Interviewer: What is the target, and where does the binder sit?

Designer: It is an antibiotic biosynthesis monooxygenase from Gammaproteobacteria, or possibly one domain of it. The binder is an antibody Fv, a heavy and a light variable domain. Its site is mostly helical, with a little exposed strand. Small and greasy residues there are ringed by charge, much of it positive.

Interviewer: Here are the sequences we start from.
Target: MIAVIFEARAMPDQQGRYLALAAELKAQLSQIAGFIEIERFQSLSTEGKVLSLSWWESEEAVRAWKCHPQHLAAQREGRATIFSHYRIRVAQLLREYSSDSRKCSHV
Starting binder: VH: EVQLQQSGPELVKPGASVKISCKASGYDITFHLMNWMKQSPEKSLEWIGEINPYNGLTTDNQKFKAKATLTVDKSSSTAYMQLKSLTSEDSAVYYCARGIFDYWGQGTSVTVSS VL: DIVLTQSPASLAVSLGQRATISCRASESVLDGDTNWLQWYQQKPGQPPKVLIYAGDHLASGVPARFSGSGSGTDFSLNIHPVEEDDIAMYFCQQAYDYPLTFGGGTKLEIK
How should I read the numbers and the verdicts?

Designer: Numbering runs sequentially along each chain shown, not by an antibody scheme. Binder residues carry H: or L:, and target residues have no prefix. The structures are computed, and each verdict is a model's opinion of the interface, not a laboratory measurement. Whether any of these designs really binds is unknown.

Interviewer: Is the L:T34->A/L:D56->K/L:Y98->F variant predicted to strengthen or weaken binding to the target?

Designer: Predicted to weaken it, by a large margin, so the starting design stays the reference. In CDR-L2, L:D56 forms a salt bridge with R63; L:K56 has no steady contact. The likely problem is a positive charge facing a positive arginine. In CDR-L1, L:T34 makes only light contacts, and alanine keeps fewer. In CDR-L3, L:F98 still packs against A80, as the tyrosine did. The three shares can't be separated.

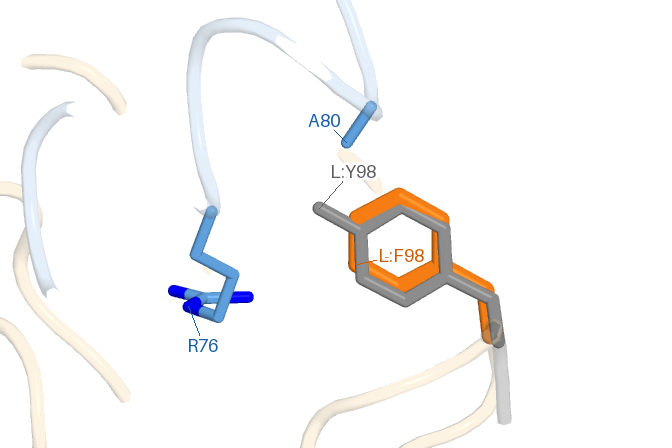
L:Y98->F near target residues R76 and A80, with the old side chain gray, the new one orange and the target blue. Dashes in these pictures mark polar contacts in a single prediction; only those that persist from model to model count as bonds in the text.

Interviewer: In the computational model, does L:H57->Y tighten or loosen the complex with the target?

Designer: It tightens the complex, a plain predicted gain, and this variant becomes the reference. L:H57, in CDR-L2, packs against C67. L:Y57 keeps that and adds A64. A larger aromatic ring probably covers more of this small-residue patch, and as the only substitution it earns the credit.

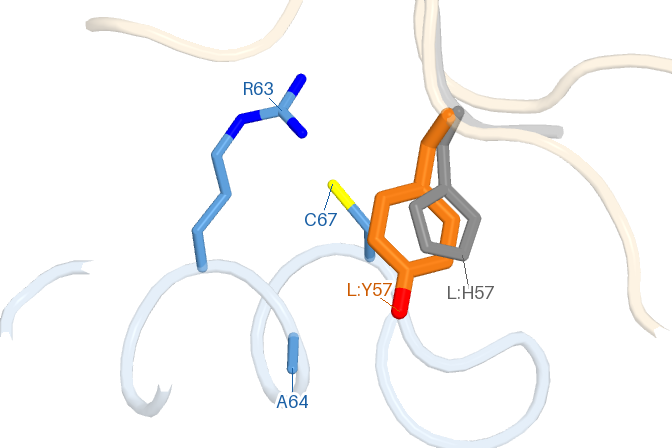
L:H57->Y near target residues R63, A64 and C67.

Interviewer: Does H:F31->Y/H:Y54->F/L:W36->Y strengthen how the binder holds onto the target?

Designer: No, binding is predicted to get much weaker, and the reference stands. L:W36, a framework residue, lies across L72, Q75, R76 and R79; the smaller tyrosine keeps only the two arginines. That lost coverage may matter most. In CDR-H1, H:Y31 keeps the phenylalanine's packing on A20 and E24, while in CDR-H2, H:F54 adds G16 and A20 to R17. Still, the variant doesn't isolate any one change.

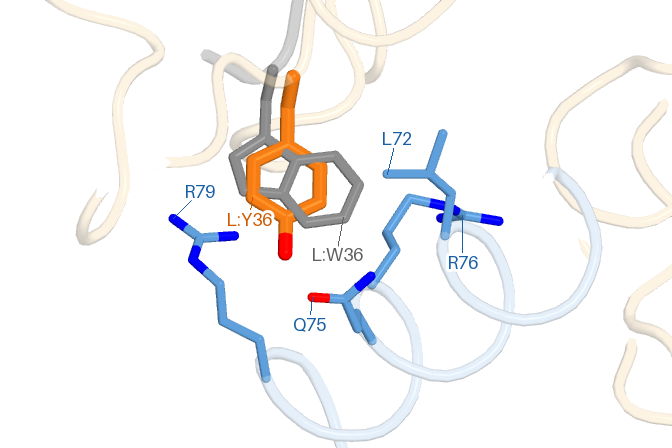
L:W36->Y near target residues L72, Q75, R76 and R79.

Interviewer: Would ordering H:Y54->D/H:N55->R/H:I100->V give me a better binder than I have now?

Designer: No, an equivalent binder by prediction, so the reference is kept. In CDR-H2, H:D54 gains a salt bridge with R17, and H:R55 gains one with D13. In CDR-H3, H:V100 still packs on P69, L72 and A73. Perhaps the new charge pairs merely offset what the tyrosine gave; the contacts don't settle it.

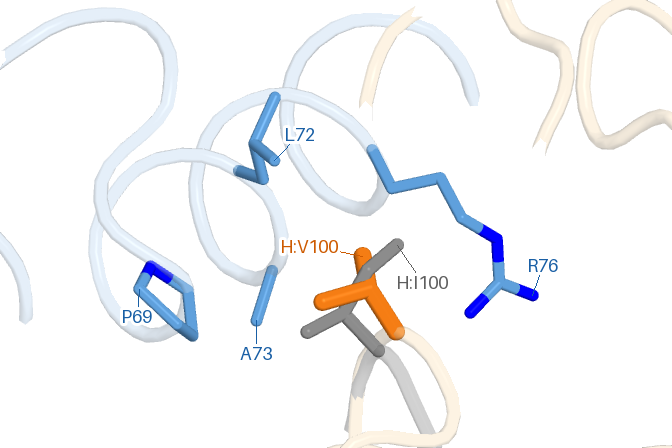
H:I100->V near target residues P69, L72, A73 and R76.

Interviewer: For my report I need a short answer, if you would be so kind: what is the expected effect of H:Y54->V/L:D33->T/L:W36->F on binding?

Designer: Expected to diminish binding, and strongly; the reference remains. Before, H:Y54 packs on R17, L:D33 in CDR-L1 pairs with K66, and L:W36 covers the L72 to R79 stretch. Afterwards the model can't place any of the three new side chains reliably, so their contacts can't be read. Threonine certainly lacks the charge to pair with K66, which may contribute.

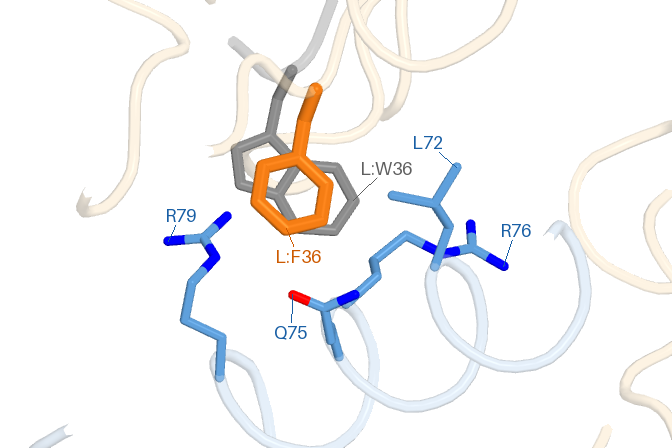
L:W36->F near target residues L72, Q75, R76 and R79.

Interviewer: If we make L:D33->Y, do we lose affinity?

Designer: Yes, predicted affinity falls, and by a lot, so we keep the reference. L:D33 holds K66 through a salt bridge and a backbone hydrogen bond. L:Y33 gives up both and packs on V62, K66 and V90 instead. H:I100 also loses A73, while H:F31 picks up L21. The inference is that new greasy contact doesn't repay the lost polar hold in this background.

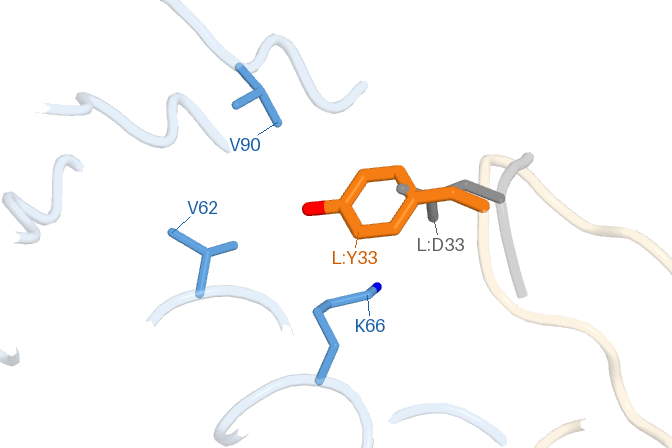
L:D33->Y near target residues V62, K66 and V90.

Interviewer: Is the H:I100->M/L:D33->Y/L:Y53->M variant predicted to strengthen or weaken binding to the target?

Designer: Predicted to strengthen it, plainly, and it becomes the new reference. The same L:Y33 now keeps its backbone hydrogen bond to K66 and packs on K66 and I88, though the salt bridge is still gone. H:M100 trades P69 for R76 while holding L72 and A73. In CDR-L2, L:M53 keeps P69 and L72. Flexible methionines may help the tyrosine fit, but which partner rescues it is untested.

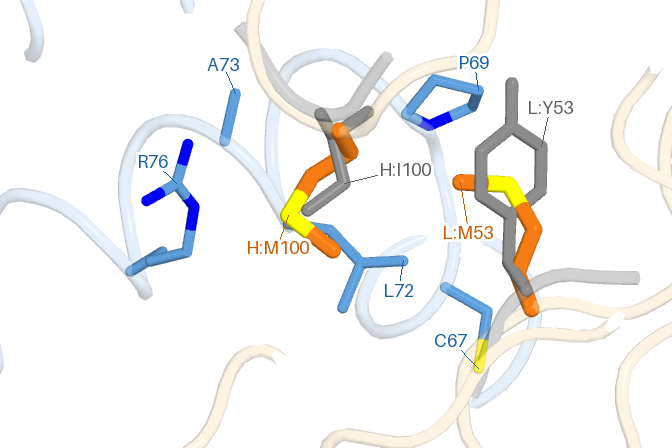
H:I100->M and L:Y53->M near target residues C67, P69, L72, A73 and R76.

Interviewer: In the computational model, does H:F31->V tighten or loosen the complex with the target?

Designer: Neither; the modelled complex is about as good as before, and the reference is unchanged. H:F31 packs on A20, L21 and E24. H:V31 keeps E24, adds Q70 and gains a backbone hydrogen bond to R17. These gains probably balance the smaller side chain's losses, though H:D28 now sits near the like-charged E24.

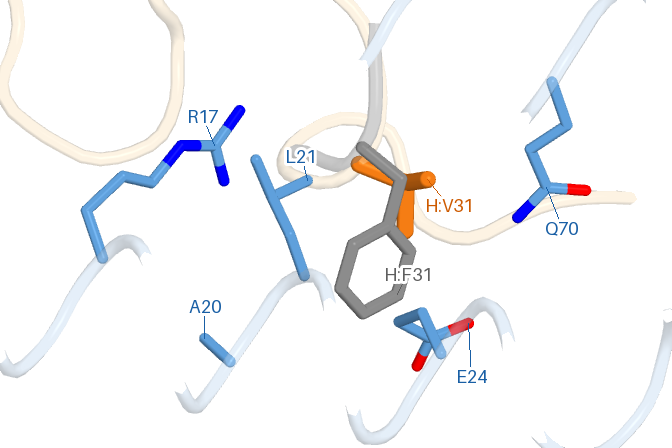
H:F31->V near target residues R17, A20, L21, E24 and Q70.

Interviewer: Does L:Y96->F strengthen how the binder holds onto the target?

Designer: No, predicted binding stays roughly where it was, and so does the reference. This CDR-L3 residue packs on R79 and gives it a backbone hydrogen bond, both before and after. The tyrosine's hydroxyl appears dispensable here.

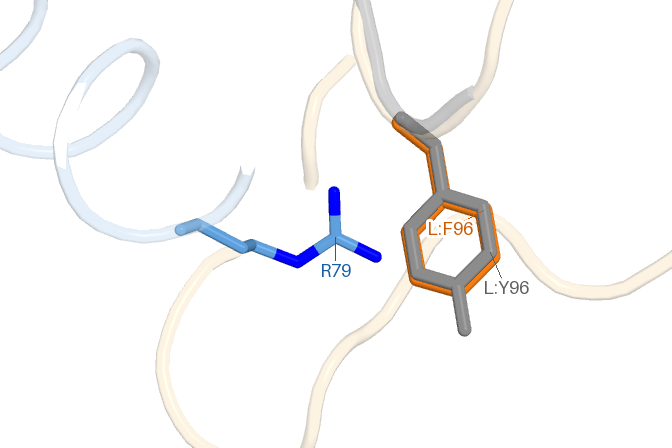
L:Y96->F near target residue R79.

Interviewer: Would ordering H:R98->L give me a better binder than I have now?

Designer: No, an equivalent binder is predicted, and the reference holds. H:R98, in CDR-H3, only grazes Q70, and leucine has no steady contact at all. Little was there to lose, which probably explains the result. Nearby, H:F31 exchanges its packing on A20 for a backbone hydrogen bond to R17.

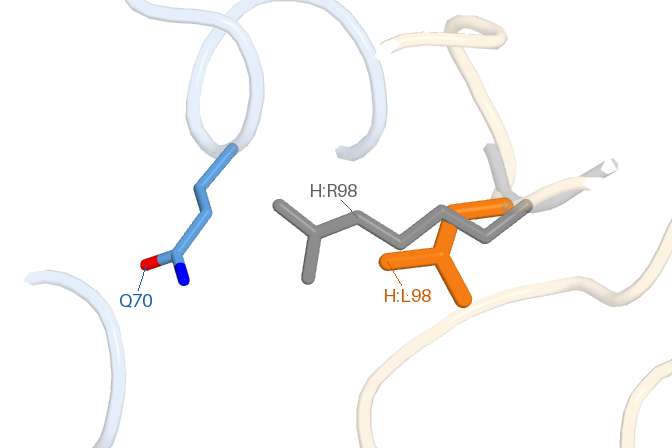
H:R98->L near target residue Q70.

Interviewer: For my report, briefly again: what is the expected effect of L:Y57->F on binding?

Designer: Expected to have no real effect; the reference stays. L:F57 packs on R63, A64 and C67 exactly as the tyrosine does. The ring seems to do the work here, not the hydroxyl.

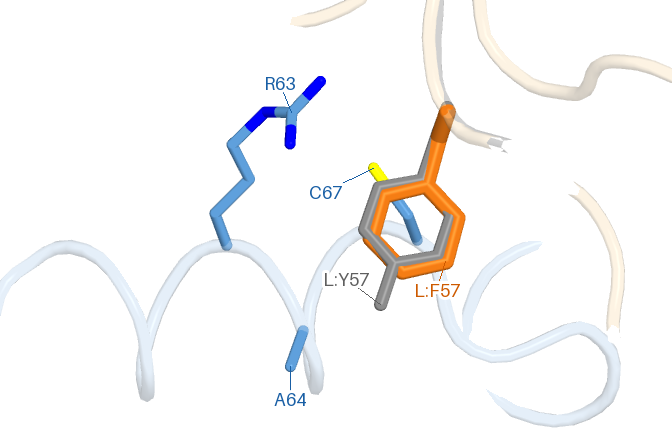
L:Y57->F near target residues R63, A64 and C67.

Interviewer: If we make H:F31->Y/L:Y57->F/L:Y96->R, do we lose affinity?

Designer: Yes, predicted affinity falls sharply, and the reference is retained. L:R96 keeps the backbone hydrogen bond to R79 but brings a second positive charge up to it, a likely cause. H:Y31 loses L21, L:F57 loses R63, and L:T34 no longer packs on K66. L:Y57->F alone was neutral, but the other two are not separated.

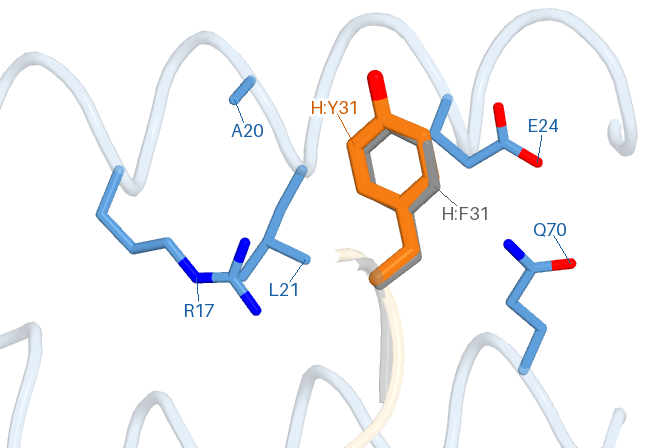
H:F31->Y near target residues R17, A20, L21, E24 and Q70.

Interviewer: Is the H:N52->Y/H:Y54->K/L:Y57->S variant predicted to strengthen or weaken binding to the target?

Designer: Predicted to weaken it greatly, so the reference doesn't move. In CDR-H2, H:N52 gives up its hydrogen bond to E77, and H:Y52 bonds to and packs on R17 instead. H:K54 loses R17, where two positive charges would repel, and only brushes A20. L:S57 keeps C67 but not R63 or A64, as expected of a small side chain. Blame is shared.

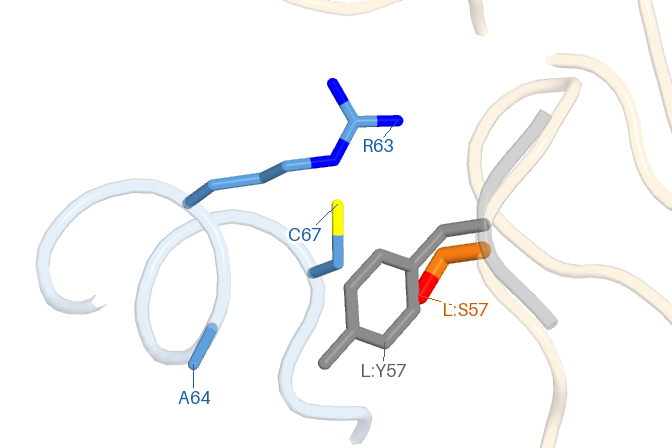
L:Y57->S near target residues R63, A64 and C67.

Interviewer: In the computational model, does H:D28->T/H:F31->Y/H:N52->D tighten or loosen the complex with the target?

Designer: It loosens the complex, a plain predicted loss, and the reference stays. H:D52 gains a salt bridge with R17 but swaps a hydrogen bond to E77 for a clash of like charges, a plausible cost. H:Y31 keeps only E24, losing A20 and L21. Position H:28, in CDR-H1, has no steady contact either way.

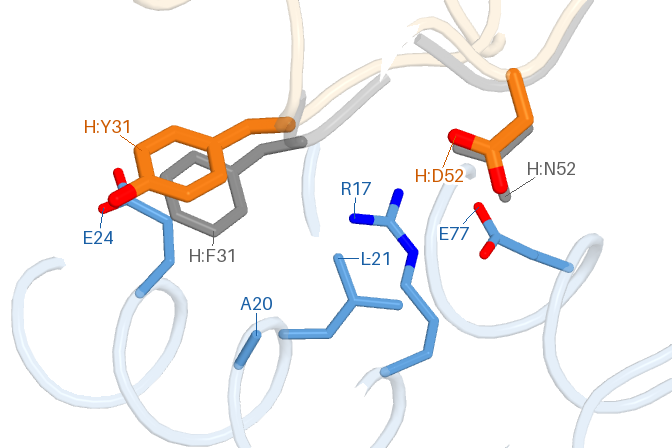
H:F31->Y and H:N52->D near target residues R17, A20, L21, E24 and E77.

Interviewer: Does H:F31->V/H:H32->Y/L:Y96->F strengthen how the binder holds onto the target?

Designer: Yes, it is predicted to strengthen binding plainly, and this variant is the new reference. H:Y32, in CDR-H1, keeps the histidine's packing on Q70 and adds A73. H:V31 and L:F96 make the contacts they made alone, when each was neutral. That points to H:H32->Y, perhaps through its larger ring, or to the combination; it isn't tested by itself.

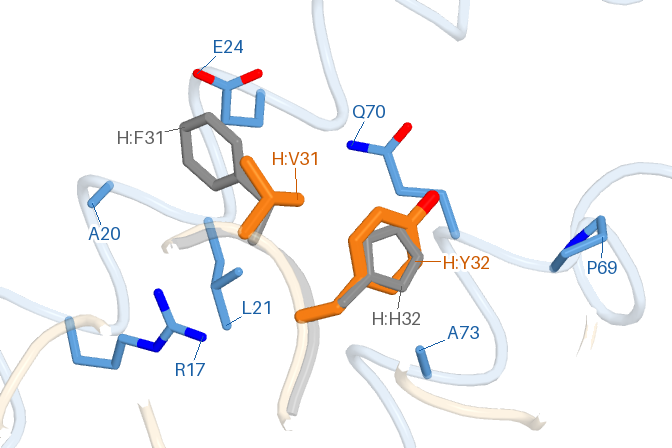
H:F31->V and H:H32->Y near target residues R17, A20, L21, E24, P69, Q70 and A73.

Interviewer: Would ordering H:Y32->N/H:G99->Y/L:Y33->E give me a better binder than I have now?

Designer: No, a much worse binder by prediction, and the reference is kept. H:N32 only skims Q70 and A73, consistent with losing an aromatic ring. In CDR-H3, H:Y99 packs on P69, Q70 and A73 but loses glycine's backbone hydrogen bond to R76. L:E33 regains a salt bridge with K66 yet drops I88. No single culprit can be named.

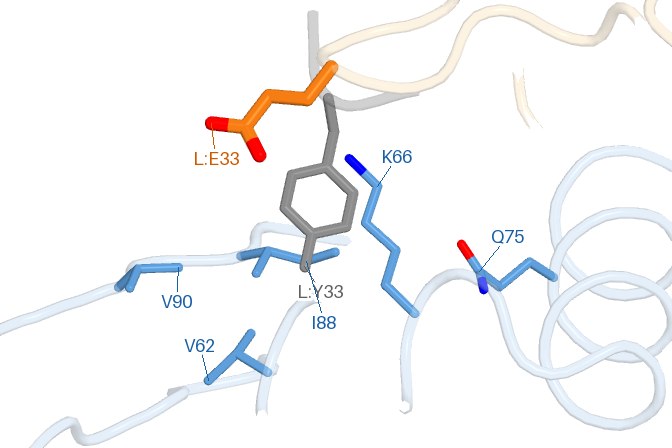
L:Y33->E near target residues V62, K66, Q75, I88 and V90.

Interviewer: And the short answer for H:V31->F/H:M100->I/L:Y57->F: what is the expected effect on binding?

Designer: Expected to diminish binding, plainly though not drastically; the reference survives. H:F31 keeps E24 but loses Q70 and the backbone hydrogen bond to R17. H:I100 regains P69 but loses R76, and L:F57 loses A64. Those lost contacts probably add up, in unknown proportions.

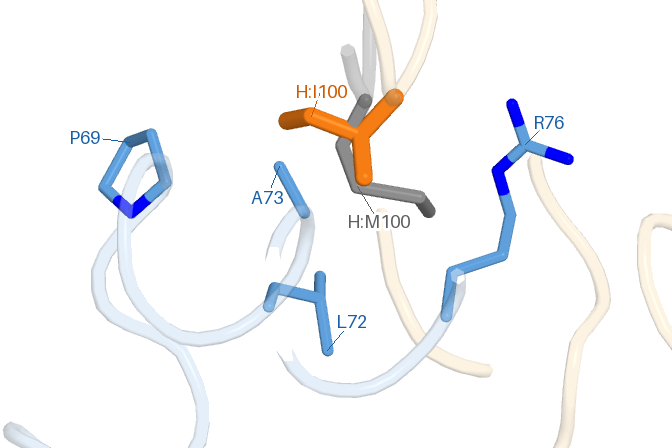
H:M100->I near target residues P69, L72, A73 and R76.

Interviewer: So which design comes out best?

Designer: The reference set by H:F31->V/H:H32->Y/L:Y96->F, which also carries H:I100->M, L:D33->Y, L:Y53->M and L:H57->Y. It is predicted to bind far better than the starting design, with a confidently modelled interface.
Best design: VH: EVQLQQSGPELVKPGASVKISCKASGYDITVYLMNWMKQSPEKSLEWIGEINPYNGLTTDNQKFKAKATLTVDKSSSTAYMQLKSLTSEDSAVYYCARGMFDYWGQGTSVTVSS VL: DIVLTQSPASLAVSLGQRATISCRASESVLDGYTNWLQWYQQKPGQPPKVLIMAGDYLASGVPARFSGSGSGTDFSLNIHPVEEDDIAMYFCQQAFDYPLTFGGGTKLEIK

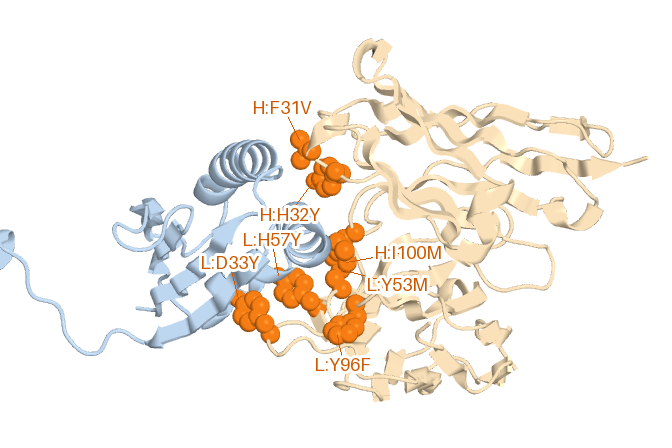
The whole final complex, with the target pale blue, the binder pale orange and the side chains that differ from the start as orange spheres.

Interviewer: What does this target want from a binder?

Designer: The predictions favor greasy or aromatic side chains over its small and hydrophobic patches, framed by well-matched charges. At L:57, use a tyrosine or phenylalanine ring over A64 and C67. At H:100, methionine reaches L72, A73 and R76. Keep tryptophan at L:36: both smaller aromatics appear only in variants that lose heavily, though never alone. Tyrosine at H:32 looks promising, but is unproven by itself.

For charge, acids suit the positive residues: L:D56 faces R63, L:D31 faces R79 and H:E50 faces R76. The last two are never varied, so their value is inferred from contacts. Avoid placing lysine or arginine against R17, R63 or R79, or an acid beside E77; every such variant is predicted to lose, always alongside other changes. Asparagine at H:52 is the safer partner for E77.

Two positions call for care. At H:31, phenylalanine and valine score alike when swapped alone, while tyrosine appears only in losing combinations. At L:33, tyrosine hurts alone yet belongs to the best design, so judge it together with its neighbors. H:98 appears free to change.